The target is an allene oxide cyclase barrel-like domain-containing protein from Nocardioides.

Target sequence: MFSTLARTLLVTGTVAAATLVAGSASASVTNTRSEVHFAPADAVVATCADGSEIGLGFDIVRNIHDTYDDDGTLLQESRNVNFTGIFENLSTGEQYVFQGTRIVTFDFVAGTLFGRGNYRTVTLPHAGVVLHAAGMQVIDLETGLLMESAGAAIDEWVAGPGAVCSLFGLEGP

Starting minibinder, the first template: MLDIEQFEKLLKIAKNYKNPKDKATNYRNVAFIYFEKHDPDLDELPDFLKEQAKKSDDPVFKSVSKQIVESAKAIVILAQA

Predicted complex (target, then binder):
């Protein structure tokens, strides 16, 4: 969710450095690792014609690299994200598991969000690729509007809940 | 207090994108970024989008709005991935 930008880029406070010398204060960099789990039951993304609910869960690992200016202002945050996603039919327990990666860069000087990755590729043995979301986007952080986009995708947002239901042989609502 | 006029202006811009994935991305981003600025707990977003979807003739916006109304938590999770 792009609104998480404001929530996740929380002010971390100014770092007061003991001085050493050097001719000028230099920008600082921090690196952190984040691991998050979401169960499919936590997030229903489709209700199919037979009443079955399909949930979407994730196991996510982020490696986060933050760059600050001399005054402690966050200039840029880069994230290398690796995840396993799980669609689950909550009525039967049947699951479809997929993998994804994302490189994300928040540039607070330019006011842009760059994203690139293979976010979802779901392939059925007899149908081929049924969901695919991959490519690159540059987004204006103030408005949320795309500035650049590349790649082609058919994902659940465009295809709607019927595409998600079809993973389980079900008709959409 | 929500600036409805600005929100509707951004939705009009989003509607002009050709690629349906890009349209869906724009609609989703505009909705969440706008509401985060004006309703940071997102408590009013689902009802607001229901009303906006009734006025829209764009099936992509209707689909995005329905998914947000039904699955706001899933959207937050997707954004983190």
């Amino acid at each position: 969710m792009f609104s998480t930008l404001a929530r996740t880029l929380l002010v971390t406070g100014t770092v007061a450095a003991a001085t050493l010398v050097a001719g000028s204060a230099s920008a600082s960099v921090t690196n952190t690792r984040s691991e998050v789990h979401f169960a499919p039951a936590d997030a229903v993304v489709a209700t199919c014609a037979d009443g079955s609910e399909i949930g979407l869960g994730f196991d996510i690992v982020r490696n986060i690299h933050d760059t600050y200016d001399d005054d402690g202002t966050l200039l840029q945050e880069s994230r290398n994200v690796n995840f396993t996603g799980i669609f689950e039919n909550l009525s039967t327990g049947e699951q479809y598991v997929f993998q994804g990666t994302r490189i994300v860069t928040f540039d607070f000087v330019a006011g842009t969000l760059f994203g690139r990755g293979n976010y979802r590729t779901v392939t059925l043995p007899h149908a081929g690729v049924v969901l695919h979301a991959a490519g690159m986007q540059v987004i204006d952080l103030e408005t949320g509007l795309l500035m650049e986009s590349a790649g082609a995708a058919i994902d659940e947002w465009v295809a709607g809940p019927g595409a998600v239901c079809s993973l389980f042989g079900l008709e959409g609502p | 207090m929500l600036d409805i006029e600005q929100f509707e202006k951004l939705l009009k811009i989003a509607k002009n994108y050709k690629n349906p994935k890009d349209k869906a991305t724009n609609y989703r981003n505009v909705a969440f970024i706008y509401f985060e600025k004006h309703d940071p707990d997102l408590d009013e977003l689902p009802d607001f989008l229901k009303e906006q979807a009734k006025k829209s003739d764009d099936p992509v916006f209707k689909s995005v709005s329905k998914q947000i109304v039904e699955s706001a938590k899933a959207i937050v999770i997707l954004a983190q991935a």

All structures and effects described here are computed rather than measured.

The first variant, N29V/A79E, comes out far behind the template in the prediction. Binder N29, in helix 2, hydrogen-bonds to the backbone of target G144, which a valine side chain cannot do. Binder A79, in helix 5, only grazes target F2 and R102, and glutamate adds bulk and charge there. The variant has no reliable placement on the target, and either substitution could be responsible.

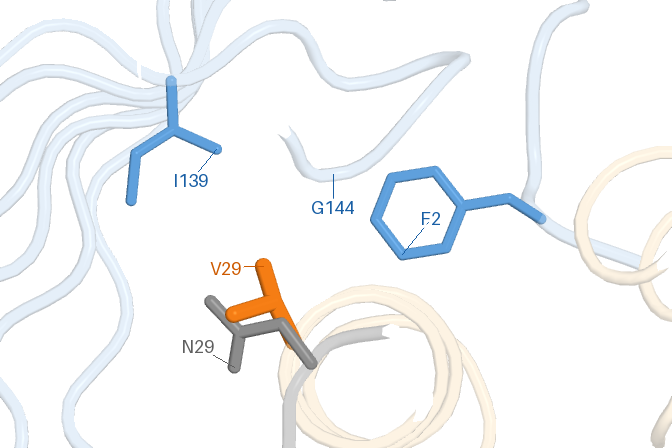
N29V beside target F2, I139 and G144, with the old side chain gray, the new one orange and target residues blue. These views use one predicted model apiece and draw its polar contacts as dashes; a bond that most other predictions lack is treated as absent in the text.

With Y17L/A81R, predicted binding is much weaker. Leucine lacks the hydroxyl of binder Y17, a loop residue that hydrogen-bonds to the backbone of target L146. The binder's terminal A81 rests against target F58 and F83, an oily site that may not accommodate a long, charged arginine. No dependable complex emerges to test either explanation.

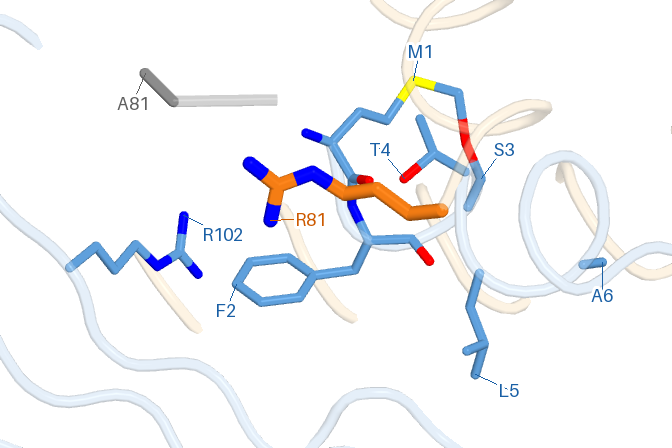
A81R laid onto the template's pose, near target M1 through A6 and R102.

F32Y leaves predicted binding essentially unchanged, and the template is retained. In helix 2, the phenylalanine lies against target M1, whereas the tyrosine just brushes target T4 as the binder shifts. The M1 contact therefore seems dispensable.

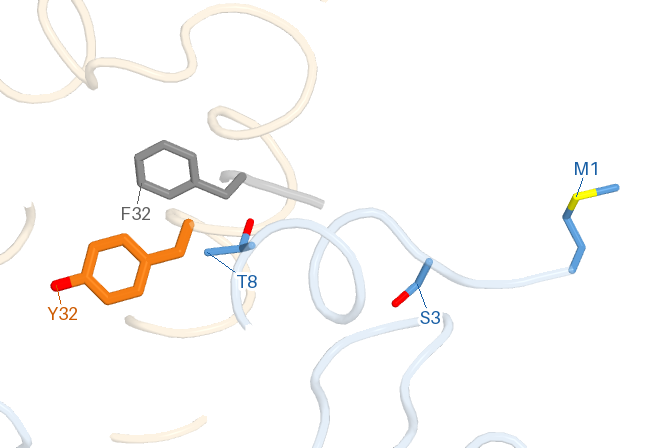
F32Y with target M1, S3 and T8.

Predicted affinity falls with L10A. This helix 1 leucine contacts target T143, while the alanine meets target L145 in a shifted pose. Binder K21 and I33 gain contacts with target V158 and L141, but binder N29 loses its hydrogen bond to target G144. The larger side chain may help seat the binder against this loop.

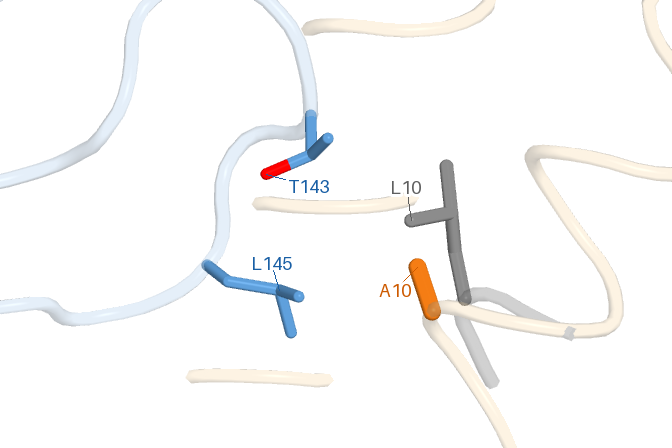
L10A with target T143 and L145.

E36Y/V64T is computed to be strongly unfavorable. Binder E36, in helix 2, touches target A6 and hydrogen-bonds to the backbone of target R7, an arrangement that a bulky ring might disturb. Binder V64, in helix 4, has no lasting target contact, so any effect there is probably indirect. The variant's own contacts cannot be assigned with confidence.

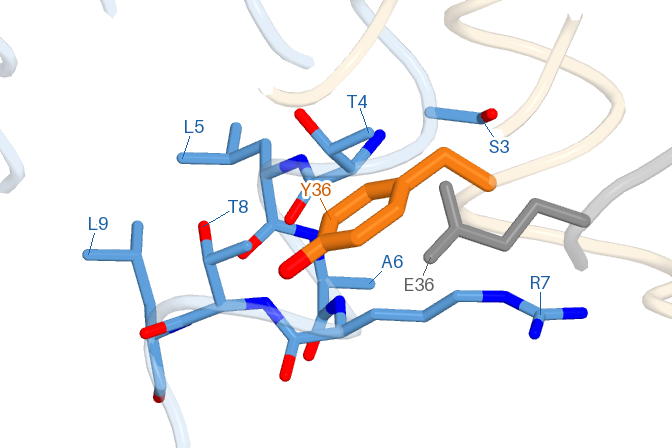
E36Y superimposed on the template's pose, alongside target S3 through L9.

For L10Q/Q80Y, predicted binding is greatly reduced, and no trustworthy pose is found. Glutamine puts a polar group where binder L10 meets target T143. Binder Q80, in helix 5, lies against target F38 and hydrogen-bonds through its backbone to target R62. Tyrosine could in principle keep that bond, but its ring may fit poorly.

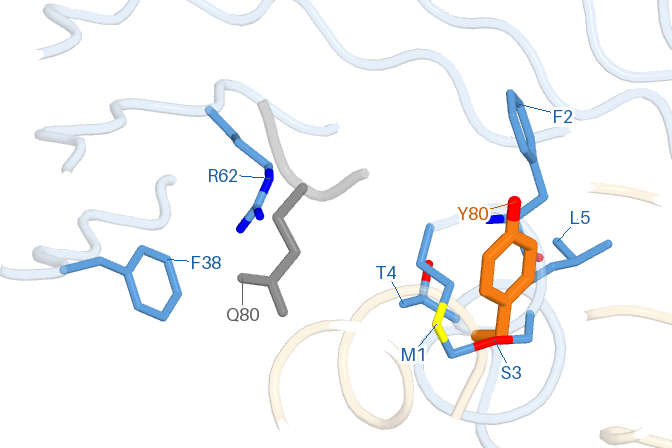
Q80Y laid onto the template's pose, with target F38, R62 and M1 through L5.

D22F/L78N comes out ahead in the prediction and becomes the template. In a binder loop, D22 touches target L146 and hydrogen-bonds to target S149; F22 gives up the bond and lies against both. In helix 5, N78 keeps leucine's contacts with target L56 and F58, trades target W157 for a contact and hydrogen bond with E156, and bonds through its backbone to target R120. The pose shifts, bringing binder S71 and A74 against target W157. An amide plausibly suits this border between oily and charged residues, though neither substitution is tested alone.

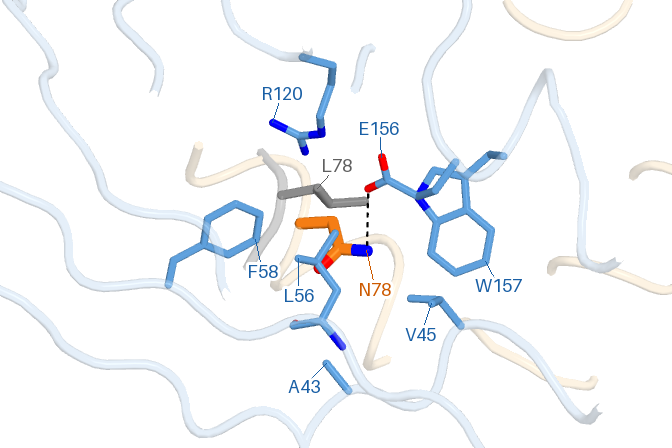
L78N among target L56, F58, R120, E156 and W157.

Predicted affinity rises with I33F, which is carried forward. Isoleucine at this helix 2 position touches target T143 and G144, and phenylalanine keeps both while reaching target L141. The broader ring probably buries more nonpolar surface, outweighing a lost contact between binder N26 and target L145.

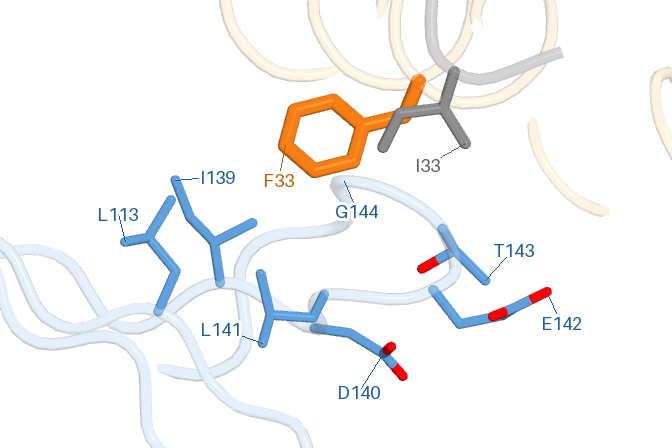
I33F with target L113 and I139 through G144.

N26S/R28K makes predicted binding much weaker. In helix 2, serine preserves binder N26's hydrogen bond to the backbone of target L146, but its packing moves to target L145. Binder R28 skims target D155, W157 and V158, whereas lysine holds no steady contact. As the pose shifts, binder Y17 exchanges its hydrogen bonds with target S149 and its packing against L146 for a bond to the L146 backbone, possibly a poor trade.

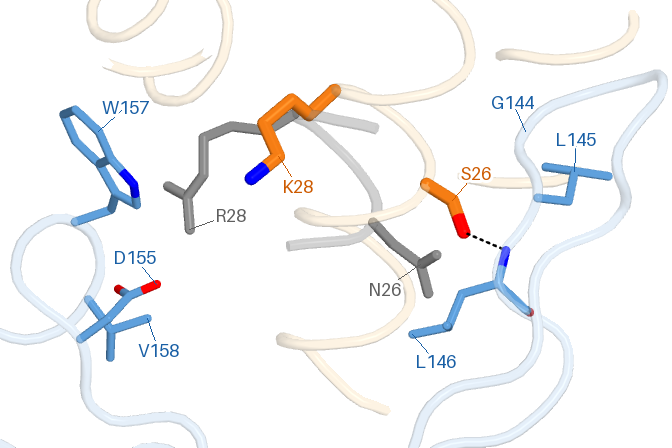
N26S/R28K with target G144 through L146, D155, W157 and V158.

The variant A14L/K21G falls far behind in the prediction. Leucine in helix 1 makes fuller contact with target L145 than alanine does, but glycine loses the hydrogen bond from binder K21 to the backbone of target G151. Glycine may also loosen the binder's loop. Binder I13 leaves target L145, and binder Y17 loses its contact with target L146 and its bond to the S149 backbone.

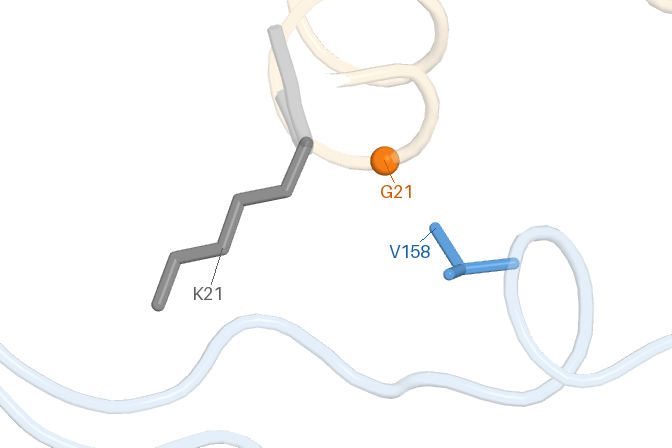
K21G near target V158, with the template laid onto the variant's pose.

S71W/A74M is computed to be highly unfavorable. Binder S71, in a loop, and A74, in helix 5, both sit against target W157, and A74 also touches target A43. Much larger side chains probably crowd this spot, although the complex is too uncertain to show a clash.

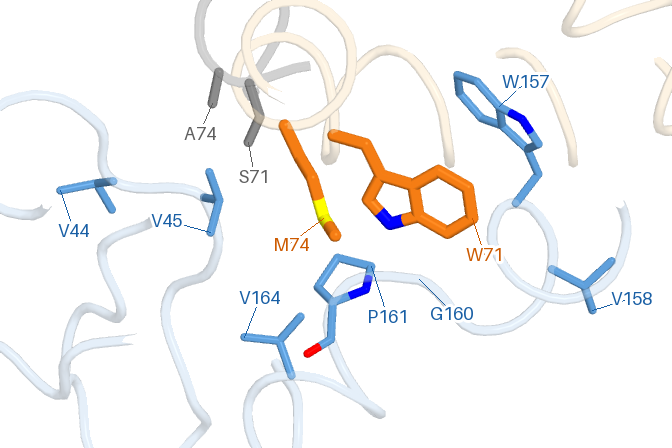
S71W/A74M with target V44, V45, W157 and V158.

With T25Q/K37Q, predicted affinity falls steeply, and the binder cannot be placed reliably. In helix 2, T25 only grazes target Q137, while K37 forms a salt bridge with target E142. Neutral glutamine cannot keep that charge pairing, a plausible cost, though the longer side chain at position 25 may also contribute.

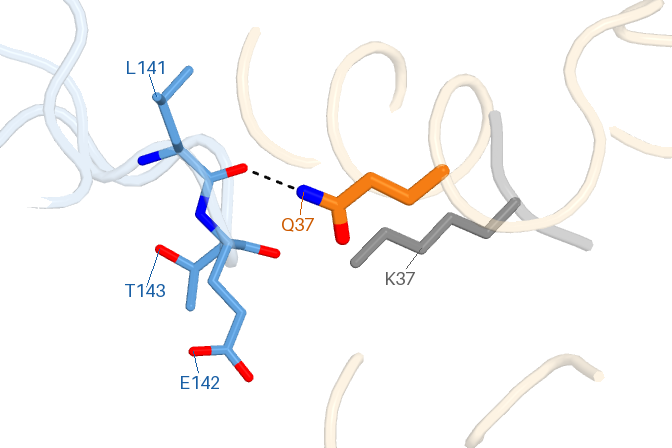
K37Q with target L141, E142 and T143.

F33Y/A81L sharply reduces predicted binding. Binder Y33 keeps target G144 but loses L141 and T143, suggesting that a hydroxyl is unwelcome there. Binder L81 touches target F58, I60 and F83 just as alanine does, yet loses the backbone hydrogen bond to target R120. Nearby, binder N78 gains a bond to R120, but binder A74 leaves target W157, and binder I77 moves from target D42 and A43 to F58. The extra terminal bulk may displace helix 5.

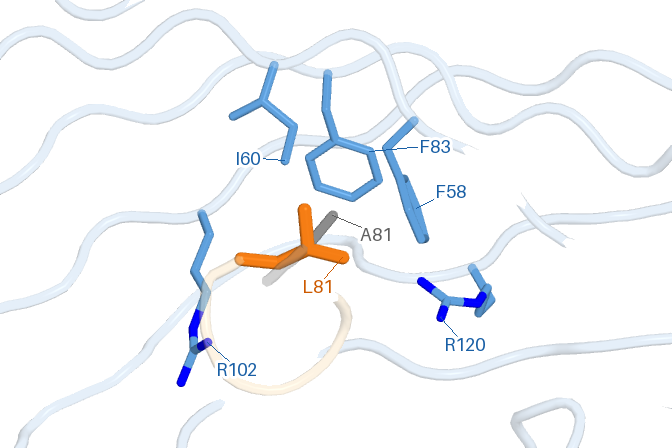
A81L among target F58, I60, F83, R102 and R120.

Predicted binding is far weaker for T25S/F33I, which yields no credible pose. Isoleucine removes the ring that reaches target L141, and serine trims a methyl group near target Q137. The result agrees with the earlier preference for phenylalanine, but previous templates dock with I33, so T25S may share the responsibility.

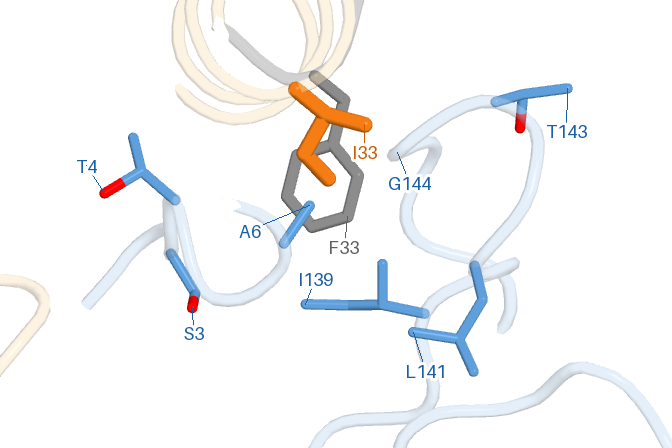
F33I with target I139, L141, T143 and G144.

R28K on its own comes out far behind in the prediction. Lysine keeps the charge and settles against target W157, replacing arginine's light contacts with target D155, W157 and V158. Binder Y17 again loses its packing against target L146 and its hydrogen bonds to S149. Arginine's broad guanidinium group may help orient the binder, and its loss could suffice to explain N26S/R28K.

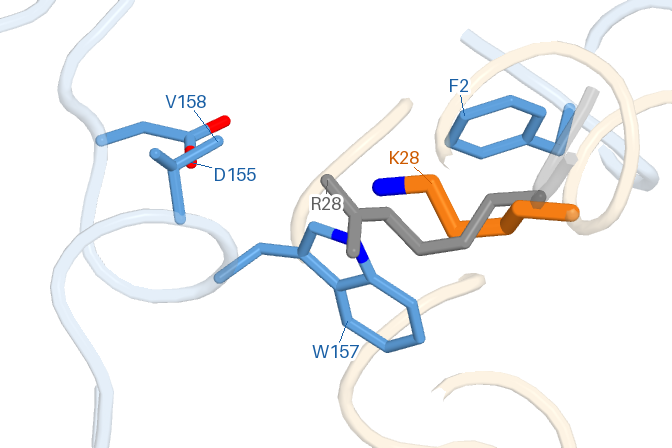
R28K with target F2, D155, W157 and V158.

With E36K/A79S, predicted binding is improved, and both substitutions are kept. At binder position 36, neither the template's glutamate nor the lysine has a steady target contact, and position 79 merely brushes target R102 before and after. Elsewhere, binder F22 gains target A150 and G151, and binder F33 trades target T143 for I139, while binder N29 and N78 lose hydrogen bonds to target G144 and E156. Contacts at the substituted positions do not explain the gain.

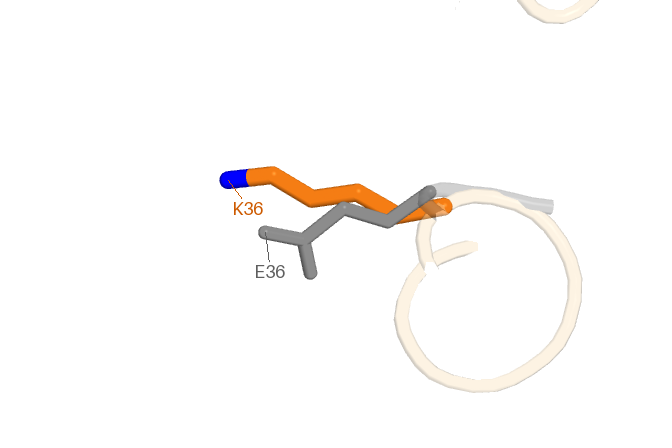
E36K, with no target residue close enough to be drawn.

The best design carries D22F/I33F/E36K/L78N/A79S, and its predicted binding is far stronger than that of the starting minibinder.

Final sequence: MLDIEQFEKLLKIAKNYKNPKFKATNYRNVAFFYFKKHDPDLDELPDFLKEQAKKSDDPVFKSVSKQIVESAKAIVINSQA

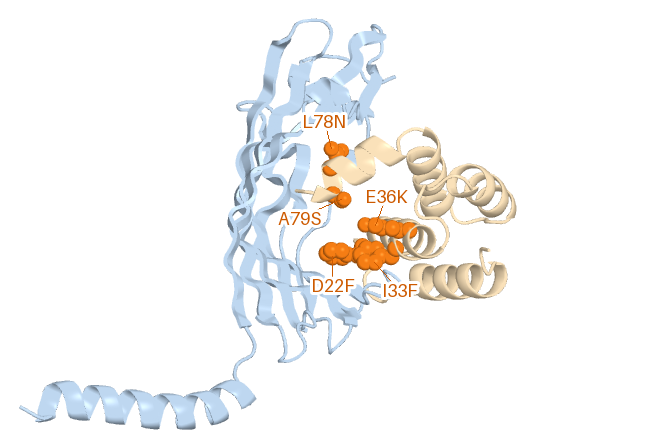
The final complex, with the target pale blue, the binder pale orange and side chains that differ from the start as orange spheres.

The predictions favor a binder that covers two regions. Along target I139 through A153, they favor phenylalanine at binder position 33 and, on paired evidence, at 22, with nonpolar L10, I13 and V30 around target L145. Polar partners border this packing: binder Y17 and N26 hydrogen-bond to target S149 and L146, while binder K18, R28 and K37 pair with target E148, D155 and E142. Around target F58, F83 and W157, they favor small residues at binder positions 71, 74 and 81, and amides at 78 and 80.

The clearest things to avoid are lysine at binder position 28 and alanine at 10. Paired substitutions also argue, less directly, against tyrosine at 33, added bulk at 71, 74 or 81, and removing the polar groups at 17, 21 and 29 or the charge at 37.